# Shaping a minibinder against archaeal ribosomal protein S17e

Our starting design is an 85-residue minibinder that lays two helices against the 30S ribosomal protein S17e from Archaea. The structures and outcomes we discuss all come from computer prediction, and none has been measured at the bench.

Here is the target: MGKAVPKNVKTRAGILLQVKPELFGAEFEKNKQALGTLGIPFSKTVRNLVTGYITREVKKKANKEKRQQAAKKPVVA

And here is the starting binder: SPEVEAGIGFFVRIIDIALKDVLEKNSRKLMRLLKKIHRLLVRLDREEIEEGGASEEYKRRLEEAIEEARRRIDEAEEEVDEKNQ

On binder helix 1, F10 nestles among target R12, I15, L16, I40 and F42, while R13 hydrogen-bonds to the backbone of target L38. Binder F11, I14 and I17 add nonpolar contacts, as do L33, I37 and L40 on helix 2. Salt bridges join binder D21 to target K20 and binder E47 to target K7. Each trial mutates the best design so far, which we call the parent.

## Trial 1: F10L and L33F

With F10L and L33F, predicted engagement of the target wanes. The leucine at position 10 reaches target V9 but gives up I15 and L16, and the new F33 keeps target V19 but loses Q18. The whole binder shifts. Perhaps leucine is too small to replace the ring, though either mutation could be responsible. We keep the starting design.

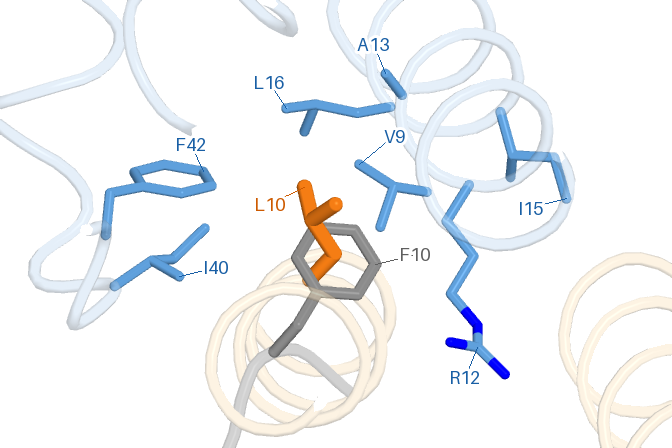
F10L near target R12, I15, L16, I40 and F42, with the old side chain gray, the new one orange and target residues blue. Here and below, any dashes link polar atoms that lie close in one sampled model; the text follows the consensus of the predictions, so the two can differ.

## Trial 2: H38R and G52Y

The predicted effect of H38R and G52Y on binding is positive. Neither helix 2 position holds a steady target contact, before or after, so direct contacts don't explain the gain. Elsewhere, binder L41 picks up target I15, L44 picks up N8, and I14 trades I15 and V19 for L16. Replacing glycine may steady the helix, but that is a guess. Both mutations go into the new parent.

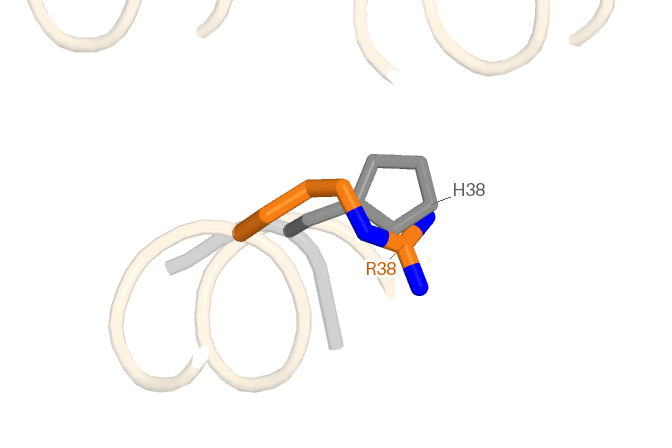
H38R, with no target residue near enough to be drawn.

## Trial 3: L44D and E47D

The L44D and E47D variant should bind less tightly than the parent. On helix 2, L44 lies against target N8, T11 and R12, and the shorter aspartate loses R12. Binder D47 still pairs with target K7, but E48 loses its salt bridge to R12. Putting a charge in place of leucine's nonpolar surface is a plausible cause. The parent stays.

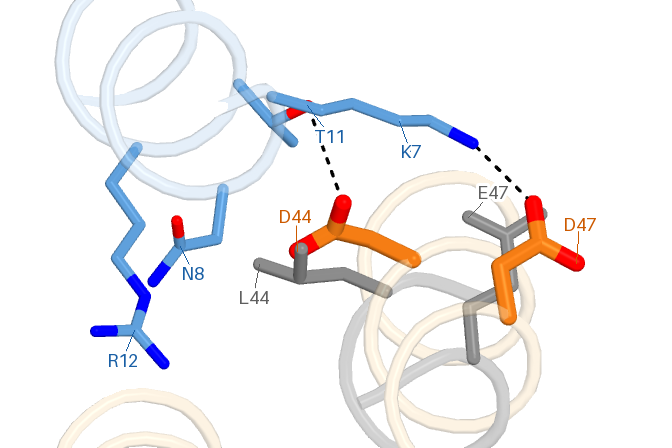
L44D and E47D with target K7, N8, T11 and R12.

## Trial 4: I17E and L40Y

With I17E and L40Y, modelled engagement weakens. The glutamate on helix 1 keeps target L38 and adds a salt bridge to K20. On helix 2, the tyrosine rests on target T11, whereas the leucine covered I15. Notice that a new salt bridge doesn't guarantee a better design; here the lost nonpolar contact may matter more. We keep neither mutation.

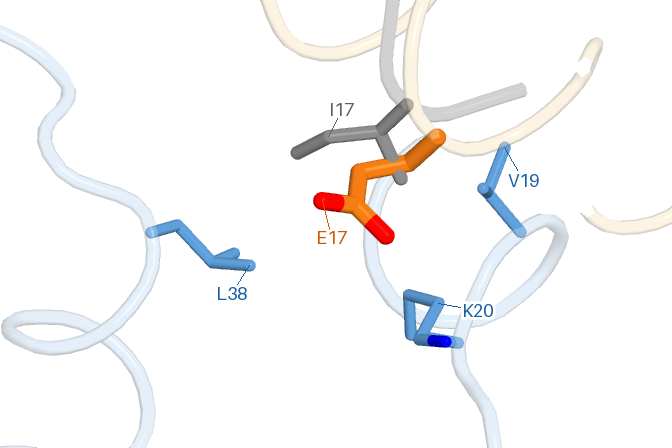
I17E beside target V19, K20 and L38.

## Trial 5: L33K and E48M

The computed effect of L33K and E48M on binding is neutral. The lysine stays against target Q18 and adds a hydrogen bond to its backbone. The methionine still touches target N8, but cannot make glutamate's hydrogen bond to N8 or its salt bridge to R12. Gains and losses may cancel, or both may be small. The parent stands.

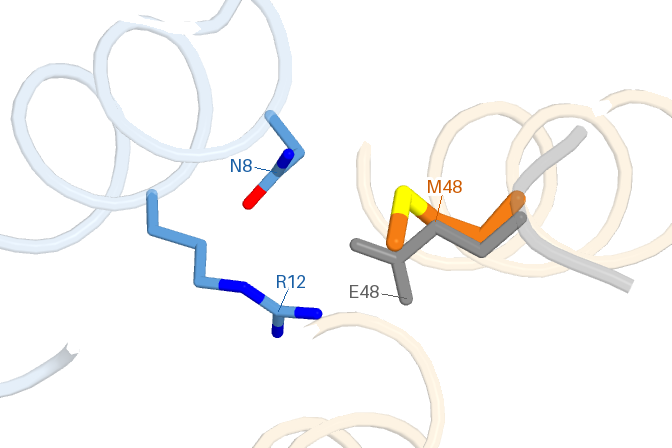
E48M next to target N8 and R12.

## Trial 6: R13N and I17L

We expect the R13N and I17L variant to bind about as well as the parent. Asparagine retains target I40 but loses arginine's contact with G39 and its hydrogen bond to the L38 backbone. Leucine takes over isoleucine's contact with target L38. So that hydrogen bond looks dispensable, although a new one from binder K36 to target Q18 may compensate. Neither mutation is retained.

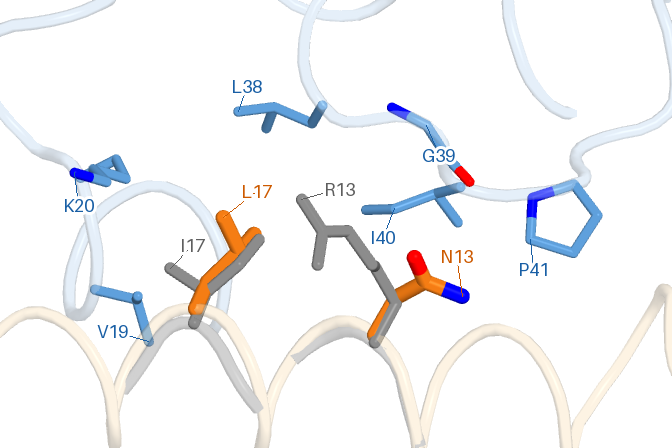
R13N and I17L with target L38, G39, I40 and their neighbors.

## Trial 7: I14T and L33N

With I14T and L33N, predicted engagement holds steady. Binder I14 rests on target L16, while the smaller threonine only grazes it and the nearby nonpolar residues. Likewise, the asparagine just brushes target Q18, which the leucine leaned on. Apparently neither contact carries much weight in this parent, which we keep.

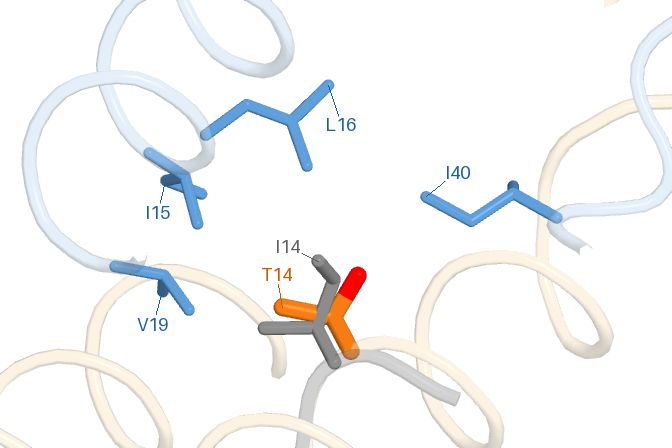
I14T facing target I15, L16, V19 and I40.

## Trial 8: I14F and L44E

The predicted effect of I14F and L44E on binding is strongly negative. The phenylalanine meets target I15 and V19 instead of L16. The glutamate touches target K7 and T11, abandoning leucine's contacts with N8 and R12. That echoes the earlier replacement of L44, but the bulky ring at position 14 could also contribute. We discard both.

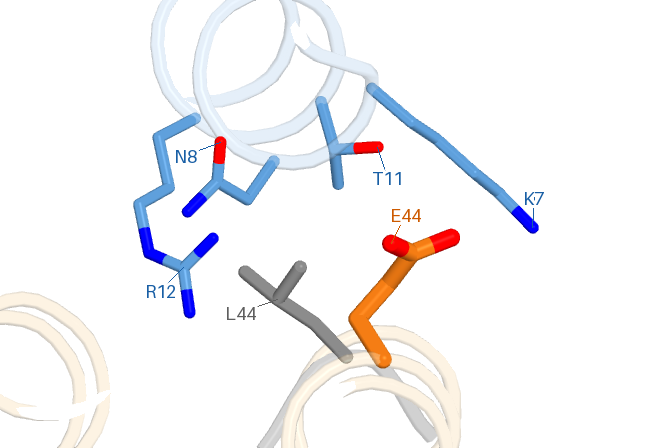
L44E among target K7, N8, T11 and R12.

## Trial 9: L44A and E47L

The L44A and E47L variant should bind far less tightly than the parent. Alanine is too short to hold target N8, T11 and R12, and leucine cannot form the salt bridge with K7. Neither keeps a steady contact, and even binder F10 loses target I15. This stretch of helix 2 seems to be an important anchor, so we leave it as it was.

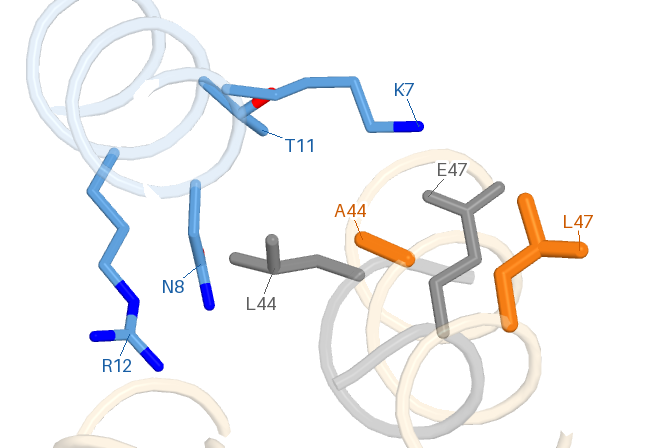
L44A and E47L opposite target K7, N8, T11 and R12.

## Trial 10: D21Y and L33D

With D21Y and L33D, computed engagement is essentially unchanged. On helix 1, tyrosine replaces the salt bridge to target K20 with packing against that lysine and hydrogen bonds to K20 and E22. The aspartate at position 33 hardly reaches target Q18. This end of the interface appears to accept quite varied chemistry. We continue with the same parent.

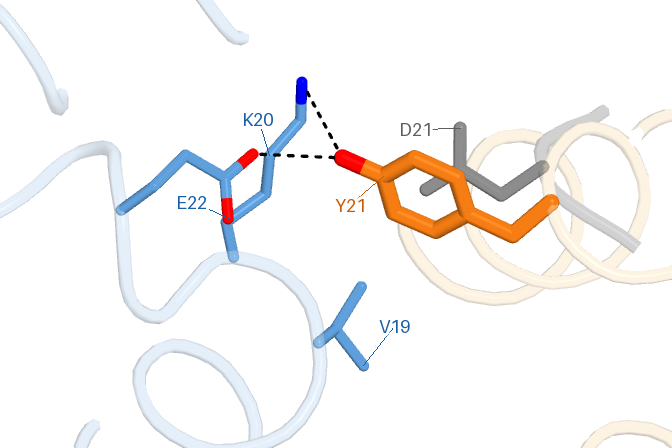
D21Y near target V19, K20 and E22.

## Trial 11: R13H and L44Y

The modelled effect of R13H and L44Y on binding is negative. Histidine hydrogen-bonds to the backbone of target G39 rather than L38, and touches I40 and P41. Tyrosine keeps target N8 and T11 but loses R12. Around it, binder D45 loses its salt bridge to R12 and E48 lets go of N8. The ring may fit poorly where leucine sat, though we can't separate the two mutations. Both are dropped.

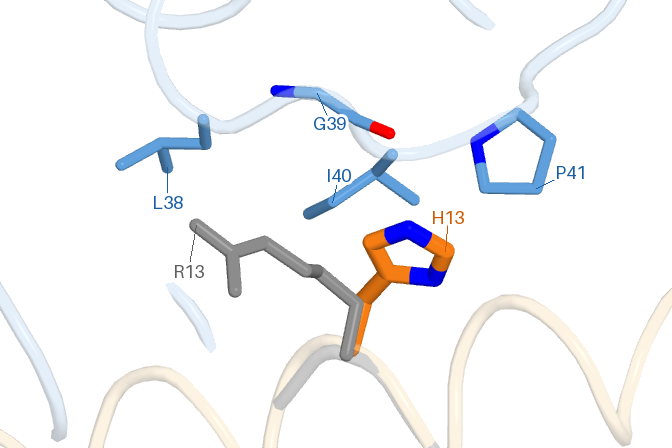
R13H along target L38, G39, I40 and P41.

## Trial 12: G9L and L41I

We expect the G9L and L41I variant to bind less tightly than the parent. On helix 1, leucine presses against target P41, which glycine scarcely reached. On helix 2, isoleucine preserves the contact with target I15. Meanwhile, binder I14 and I17 change partners and R13 loses target G39. These contacts offer no clear reason for the decline. The parent remains.

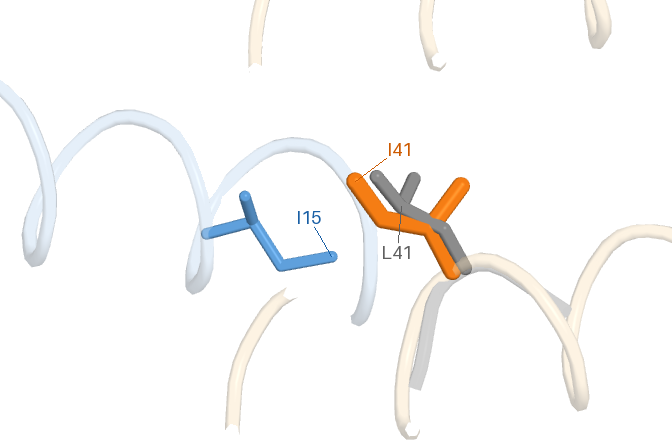
L41I beside target I15.

## Trial 13: I17F and L44Q

With I17F and L44Q, predicted engagement falls. The phenylalanine keeps target L38 and adds K20, while binder D21 loses its salt bridge to that lysine. The glutamine touches target N8 and hydrogen-bonds to T11, but misses R12. Every replacement of L44 so far has lost R12, which suggests that leucine's fit there matters. We carry neither mutation forward.

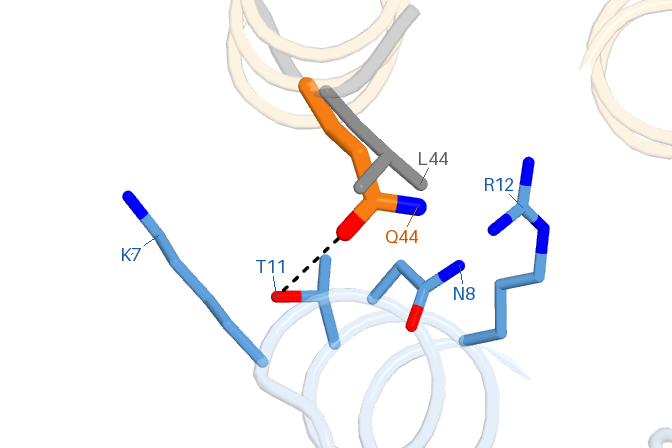
L44Q with target K7, N8, T11 and R12.

## Trial 14: I37V and L40R

The predicted effect of I37V and L40R on binding is positive. The smaller valine keeps target V19 and releases I15. The arginine still lies against target I15 and adds a hydrogen bond to Q18, a natural arrangement for a long hydrocarbon stem with a polar tip. Binder I14 also regains target I15, and I17 reaches K20. We can't divide the credit, and both mutations enter the new parent.

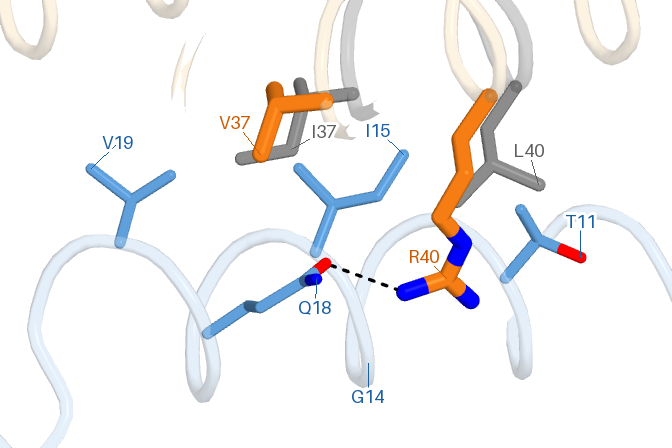
L40R and I37V around target I15, Q18 and V19.

## Trial 15: K36E and E47D

The K36E and E47D variant should bind about as well as this parent. The glutamate hydrogen-bonds to target Q18, which the lysine only skimmed, while the shorter aspartate loses the salt bridge to target K7. Unless the new bond is compensating, that bridge contributes little, which would point toward L44 in trials 3 and 9. We keep the parent.

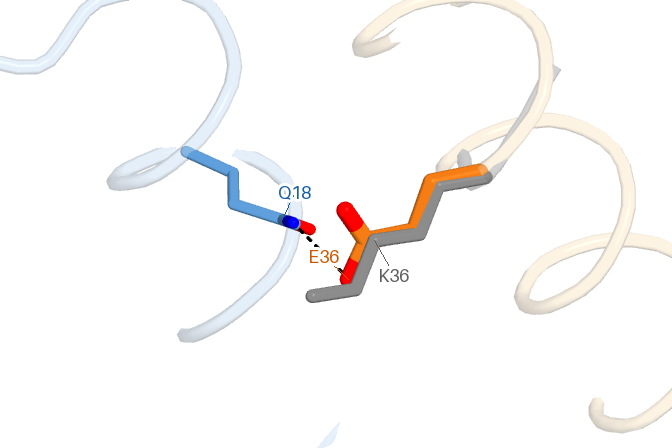
K36E next to target Q18.

## Trial 16: A18M and R40Y

With A18M and R40Y, modelled engagement drops sharply. On helix 1, methionine makes fuller contact with target V19 than alanine did. The tyrosine touches target T11 and I15 but loses arginine's hydrogen bond to Q18. Binder I14 loses target I15 and L16, and I17 loses K20, so the added bulk may be nudging helix 1 away. Neither mutation is kept.

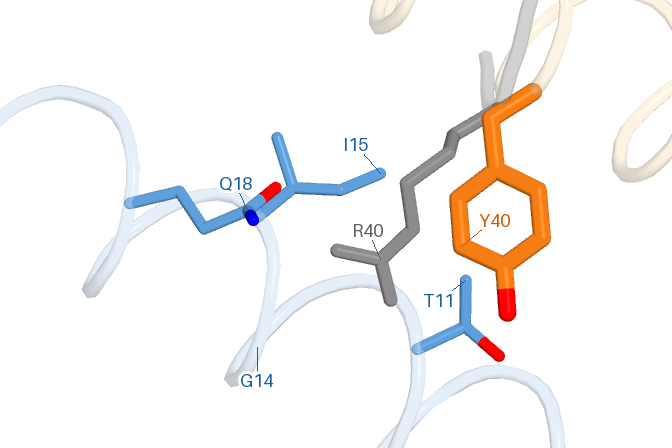
R40Y near target T11, G14, I15 and Q18.

## What the target wants from a binder

The best design comes from trial 14 and carries I37V, H38R, L40R and G52Y. It is predicted to bind far better than the starting design, with a confidently modelled interface.

Here is its sequence: SPEVEAGIGFFVRIIDIALKDVLEKNSRKLMRLLKKVRRRLVRLDREEIEEYGASEEYKRRLEEAIEEARRRIDEAEEEVDEKNQ

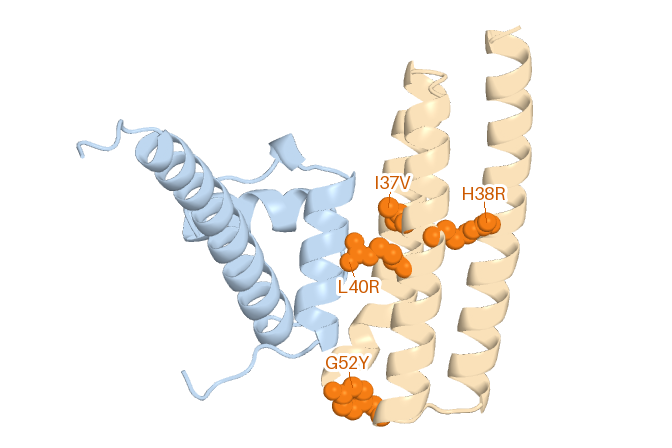
The whole final complex, with the target pale blue, the binder pale orange and side chains that differ from the start as orange spheres.

Because the mutations come in pairs, our lessons about single positions are inferences. The predictions favor a nonpolar center: the ring of binder F10 among target R12, I15, L16, I40 and F42, with binder I14 and L41 on target I15. They also favor leucine at binder position 44, against target N8, T11 and R12. Every variant that replaces it, whether with a small, acidic, polar or aromatic residue, fares worse.

At binder position 40, the predictions favor arginine spanning target I15 and Q18, accompanied by valine at 37. Binder R38 and Y52 are worth keeping together, although they make no steady contact. Acidic binder residues at 21, 45, 47 and 48 complement target K20, R12 and K7, but individual salt bridges seem negotiable, and binder position 33 accepts lysine, asparagine or aspartate.

Finally, the predictions argue against replacing L44 or putting tyrosine at binder position 40, and suggest caution about shrinking F10 or adding bulk at 9, 14, 17 and 18. Above all, they favor preserving the nonpolar fit and adding polar contacts around it.